# Fitting a nanobody to a PLAT domain surface

How do you cover a protein surface where oily rings sit right beside charged side chains? This site on a PLAT domain-containing protein spreads phenylalanines, histidines, glutamates and arginines across strands and loops. A binder has to shield the hydrophobic parts from water while leaving the polar groups either solvated or paired. Here the binder is a nanobody, examined as a ranked series of variants. All structures and binding effects are computer predictions, with none measured in the lab.

Target sequence: MANISRIDVRIATGNRSGAGTNGHIFIGACGREFVIDSSDDDFERGADRTYTLGAGGNVSHKEFNDPRNPQLNTGHLTRFPVYLRFEPAGDHADWNLEQVDITVNPGENQVKYTTLASGPNLWLGQNYGKMIYLKGT

Starting nanobody: EVQLVESGGGLVQPGRSLTLSCAASGFTSDAFIAGWYRQAPGKQRELVAAIQGRNLNYADSVKGRFTISRDNAKNSIYLQMNSLRPEDTALYYCAALILVTNGFELYWGQGTQVTVSS

Folding the sequences together gives this model.
Amino acid sequence: MANISRIDVRIATGNRSGAGTNGHIFIGACGREFVIDSSDDDFERGADRTYTLGAGGNVSHKEFNDPRNPQLNTGHLTRFPVYLRFEPAGDHADWNLEQVDITVNPGENQVKYTTLASGPNLWLGQNYGKMIYLKGT
Amino acid sequence: EVQLVESGGGLVQPGRSLTLSCAASGFTSDAFIAGWYRQAPGKQRELVAAIQGRNLNYADSVKGRFTISRDNAKNSIYLQMNSLRPEDTALYYCAALILVTNGFELYWGQGTQVTVSS
């Protein structure tokens, strides 16, 4: 069991018509949800970005959006589902997800999660379902 | 339009209890996450407790002594502080991350002072 200092989340939006979204993306882990939000246009068509929660982080709202605050540990990872949740907003009800990868504590004692063994072309949203659970690799 | 107002601070002796309250107004849905921060003189502001849905989280320094709770009918969150120690002396702030029209925004109260002194 180790303290979680950092969670890296790679999220790739598909590069096809209607793929992008202005909706909200959350990562669930350890019984918490973290909102994936930065100063960039995070989920535009063709975007492929890595977001860091915790140490060296580039996501907004660190006051509540940080696995160190309050401090989580790797033992919590097996107590709760690990997932991505999409909440639609604005005119784009659906979002085309190419890939999501999660790495907890990159480097030492890391734990990895991923969605599909094969992308691409997974739709989430009002018309398809809003959540996908991730599996350990 | 969103306002958070703390109350319940004061001067207490070590070992005693206080309940802090944070009344919220200006929004119609539950906060995504809410909680209490504190800042002692000369120190960084630190998270004390947070509530997200039914998930409660605490700083190690207060675990087992402090309890966060929420009353949705009163649109309020509370911090029950038991077994207070001099090192709990700080200005206590209520904070909430709330989804508003333009996305998520963080709101702070003005703070309520807690002083633990023998």

In the starting model, the nanobody uses all three binding loops and part of its framework. CDR1 lies against target F26, E33, V35 and F64, CDR2 reaches toward target G31 and P70, and CDR3 covers target H24 and H61. Framework residues meet target E63, F64, N69 and P70. Mutations always refer to the nanobody, and each trial is compared with the baseline, the best design up to that point.

1. A50W/Y58F changes two CDR2 residues: A50 rests against target F64, while Y58 only grazes target P70. The binder with both mutations is expected to bind about as avidly as the baseline, so neither is kept. W50 reaches target R32, N69 and P70 as well as F64, and F58 remains peripheral. The extra contacts bring no evident benefit in this pairing.

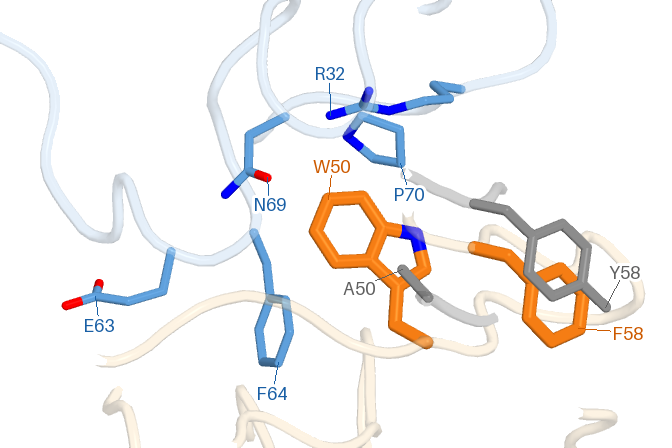
A50W/Y58F near target R32, F64, N69 and P70, with old side chains in gray, new ones in orange and target residues in blue. These views use one predicted model apiece and draw its polar contacts as dashes; the discussion ignores those that don't recur across predictions.

2. N57R lengthens a CDR2 residue that touches target P70. The prediction: a better binder, and the new baseline. R57 lies against target R32 and P70 and hydrogen-bonds to the backbone of target F64, though binder Q52 loses its packing against target E33. The longer reach probably outweighs the cost of bringing two positive charges together.

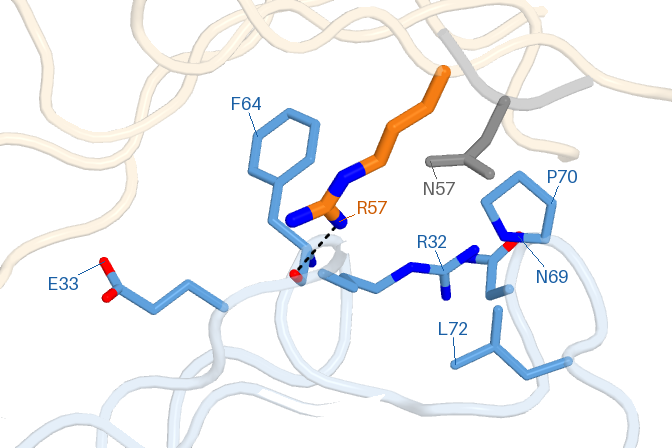
N57R beside target R32, F64 and P70.

3. R57F replaces that arginine, with its packing on target R32 and P70 and its backbone hydrogen bond, by an aromatic ring. Modeling suggests that the binder gains affinity, and F57 is carried forward. The hydrogen bond goes, but the ring keeps both packing partners and adds target L72, while binder Q52 again nestles against target E33. A neutral ring plausibly suits the proline and leucine, and it avoids repelling the target's arginine.

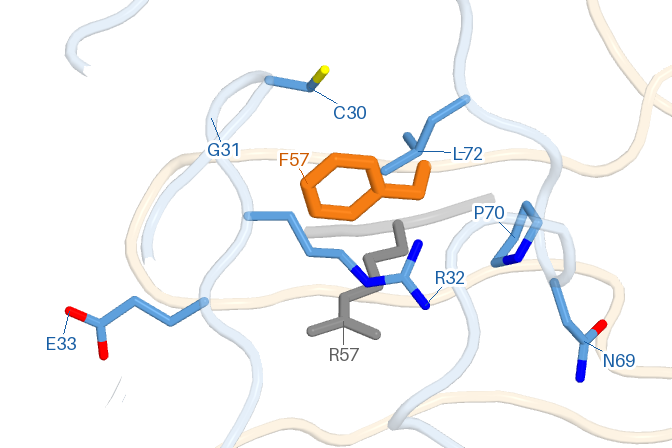
R57F among target G31, R32, P70 and L72.

4. I33L moves the branch point of a CDR1 side chain that leans on target F64. In the model, this seems to diminish affinity sharply, so I33 stays. L33 still touches target F64, and the small shifts elsewhere do not explain so large a loss. The shape of isoleucine, which branches close to the backbone, may matter here.

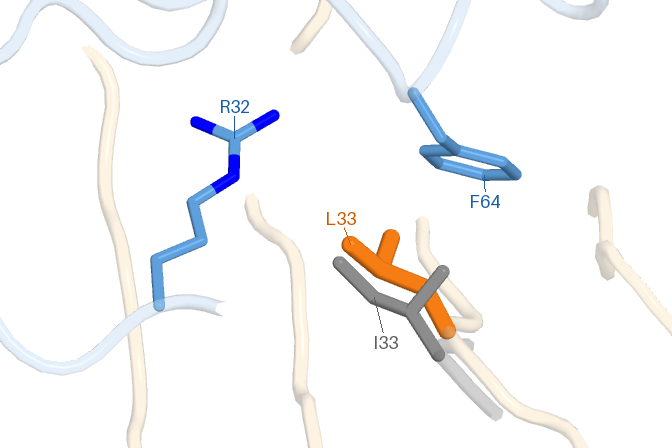
I33L next to target R32 and F64.

5. F104R puts a charge in CDR3, where the phenylalanine contacts target H24, F26, V35 and H61. The variant is predicted to engage the target far less strongly than the baseline does, and is dropped. R104 forms a salt bridge with target D37 and a hydrogen bond to target H24, but no longer touches target F26. These polar bonds apparently cannot replace a ring's fit against a largely aromatic patch.

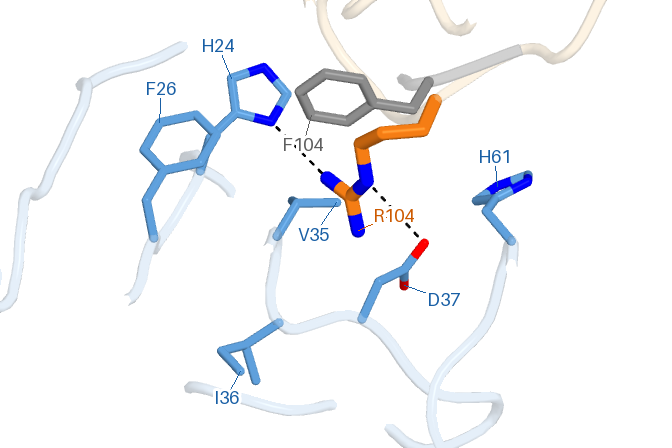
F104R with target H24, F26, V35, D37 and H61.

6. G35M adds a long side chain at a CDR1 position that only brushes target F64. With this mutation, the target is expected to find the binder a much looser partner, and the baseline stands. The variant cannot be placed reliably on the target, so its contacts are unknown. There may simply be no room for methionine.

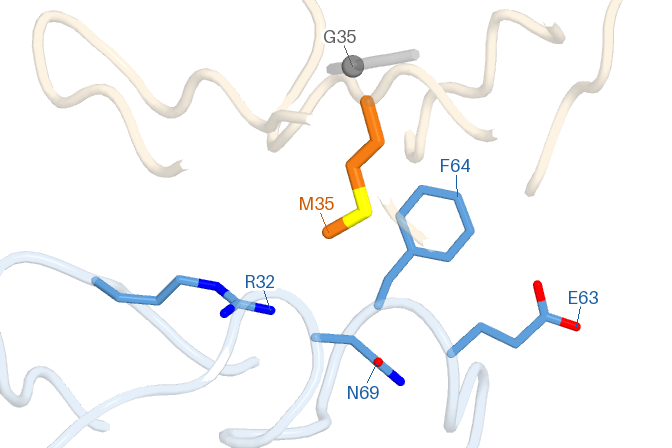
G35M in the vicinity of target R32, E63, F64 and N69.

7. L97I/F104M alters two CDR3 residues: L97 touches target H61, and F104 spans target H24, F26, V35 and H61. By prediction, this binder should hold the target far less avidly than the baseline, so the pair is discarded. I97 adds target F64, while M104 keeps target V35 and H61 but loses H24 and F26. The missing ring is a likely cause, although the two effects cannot be separated.

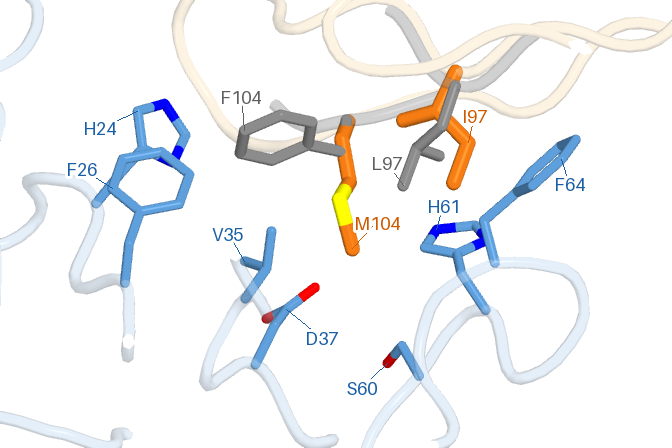
L97I/F104M with target H24, F26, V35, H61 and F64.

8. L97T/F104T puts small polar residues at the same two positions, which share target H61 as a packing partner. The computed verdict: a worse binder, and no change of baseline. T97 scarcely reaches the target. T104 hydrogen-bonds to target D37 and keeps V35, but stops packing against H24, F26 and H61. Reduced hydrophobic coverage probably hurts, though the contacts do not clearly explain why the loss is milder than in trial 7.

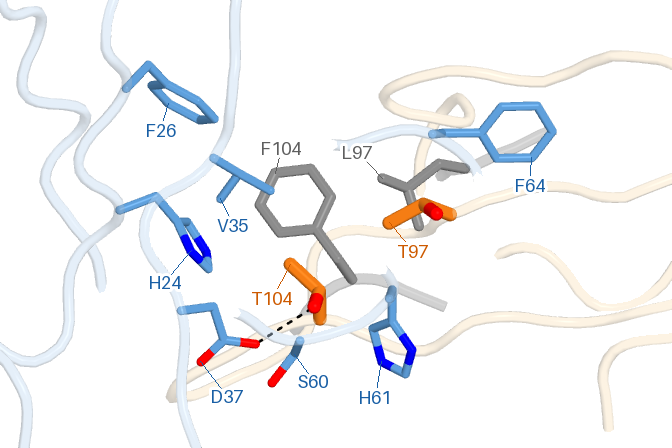
L97T/F104T with target H24, F26, V35, D37 and H61.

9. N55G removes the side chain of a CDR2 residue that hydrogen-bonds to the backbone of target G31. Modeling suggests that the binder retains about the same affinity, and the baseline keeps N55. G55 makes no lasting contact with the target. The bond may be worth little because water can satisfy the same groups.

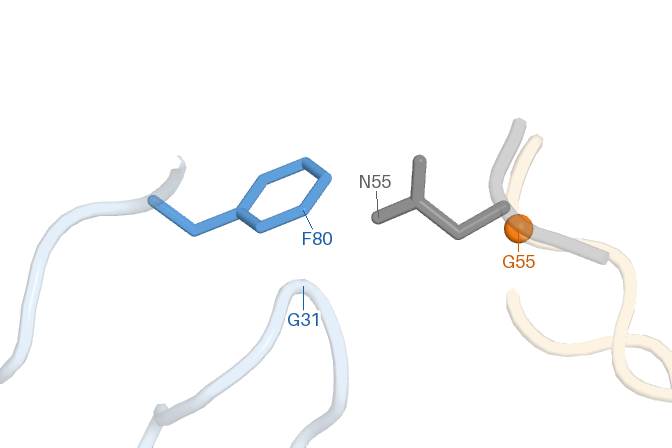
N55G near target G31 and F80.

10. A34L/F104L enlarges a CDR1 residue that skims target F64 and replaces the ring lying across target H24, F26, V35 and H61. The pair seems to cut predicted affinity severely and is set aside. L34 finds no stable partner on the target, and L104 retains only target V35 and H61. Hydrophobicity alone may be insufficient at position 104, but A34L could also contribute to the loss.

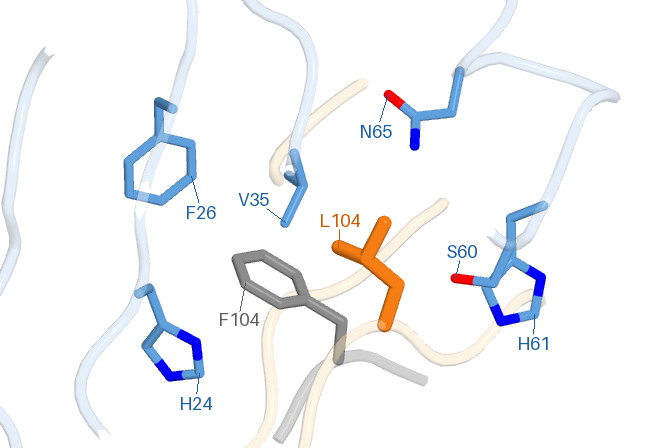
F104L with target H24, F26, V35 and H61.

11. F57W enlarges the CDR2 ring that sits against target R32, P70 and L72. The modeled variant engages the target less strongly than the baseline does, so F57 remains. W57 keeps target R32 and P70 but misses L72. Of the four residues seen here, only phenylalanine reaches that leucine, which may explain its advantage.

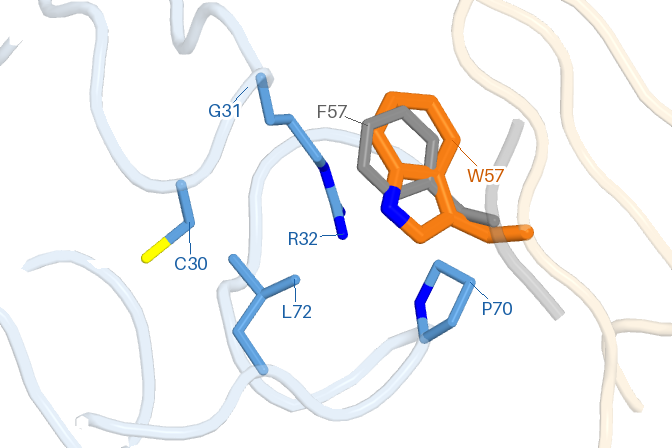
F57W beside target R32, P70 and L72.

12. F104Y adds a hydroxyl to the CDR3 ring contacting target H24, F26, V35 and H61. If it is built in, the target is predicted to find the binder a looser partner, so F104 stays. Y104 preserves the first three contacts and has a backbone hydrogen bond to target H61, but no longer packs against that histidine. The ring probably limits the damage, while the hydroxyl may disturb its seating.

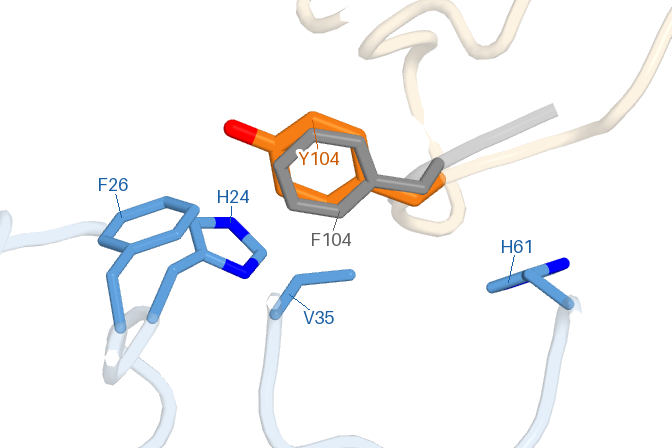
F104Y among target H24, F26, V35 and H61.

13. F32H/L106T makes two positions more polar: F32 in CDR1 touches target F26, E33, F34 and V35, and L106 in CDR3 touches target E63 and F64. This binder is expected to bind more avidly than the baseline, and both mutations are kept. H32 loses only target F34, and T106 keeps both partners. Elsewhere, binder I33 gains target R32 and binder L97 gains target F64. Polar side chains may be better neighbors for the two glutamates, but neither mutation can be credited alone.

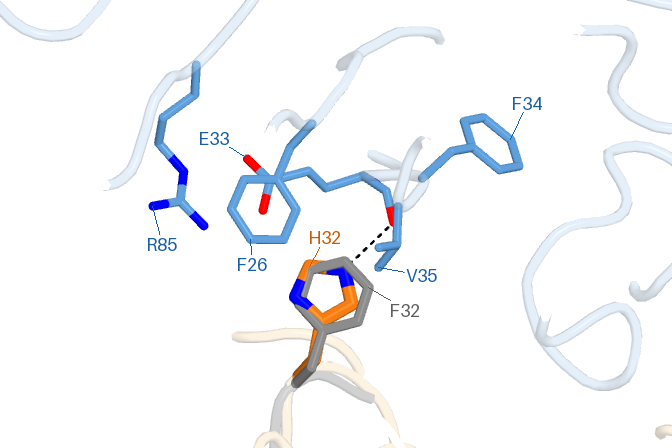
F32H with target F26, E33, F34 and V35.

14. H32F/I33A restores phenylalanine where H32 meets target F26, E33 and V35, and shortens I33, which contacts target R32 and F64. The prediction: a much worse binder, leaving the baseline unchanged. F32 has the same partners as histidine, but A33 keeps only target F64, and binder L47 and F57 lose contact with target F64 and G31, respectively. Trial 4 makes the loss of isoleucine a plausible cause, though the reversion may share the blame.

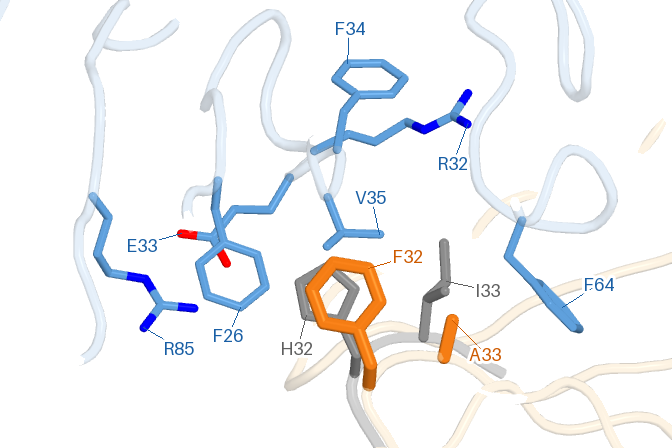
H32F/I33A with target F26, R32, E33, V35 and F64.

15. Q52N shortens a CDR2 residue that both lies against target E33 and hydrogen-bonds to its backbone. Modeling suggests that the binder loses affinity, so Q52 is retained. N52 preserves the hydrogen bond but not the packing, and binder I33 loses touch with target R32. Glutamine's extra methylene probably lets it bond and pack at once.

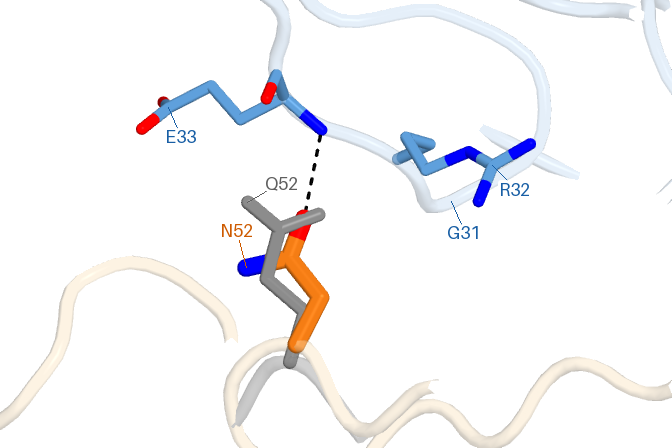
Q52N near target G31, R32 and E33.

The best design is the one from trial 13, which differs from the start by F32H/N57F/L106T. It is predicted to bind far better than the starting nanobody, and its interface is modeled with confidence.

Final nanobody: EVQLVESGGGLVQPGRSLTLSCAASGFTSDAHIAGWYRQAPGKQRELVAAIQGRNLFYADSVKGRFTISRDNAKNSIYLQMNSLRPEDTALYYCAALILVTNGFETYWGQGTQVTVSS

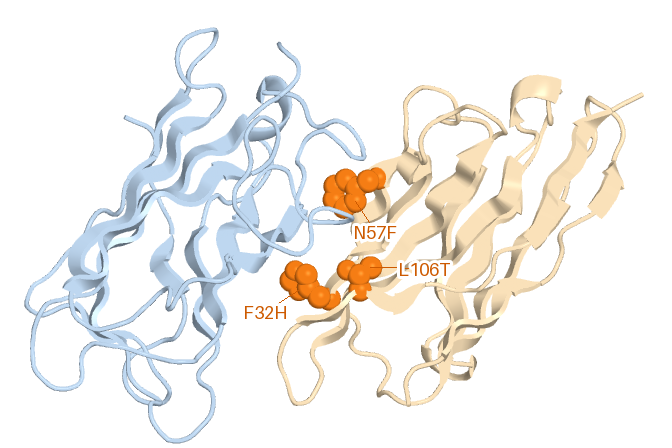
The final complex, with the target in pale blue, the binder in pale orange and side chains that differ from the start as orange spheres.

What does this target want from a binder? The predictions favor two phenylalanines: binder F104 across target H24, F26, V35 and H61, and binder F57 against target G31, R32, P70 and L72. They also favor isoleucine at binder position 33, which surrounds target F64 together with binder L47, A95 and L97. Beside the target's glutamates, the preferred design is more polar, with binder H32 and Q52 at target E33 and binder T106 at target E63, although H32 and T106 are supported only as a pair. Framework Y37 and W108 also contact target E63, but are untested.

The predictions argue against replacing binder F104, even with tyrosine, and against reshaping I33, enlarging F57, shortening Q52 or putting a bulky residue at G35. Overall, they favor side chains whose shape fits the local surface, and an extra hydrogen bond or salt bridge is no assurance of a gain.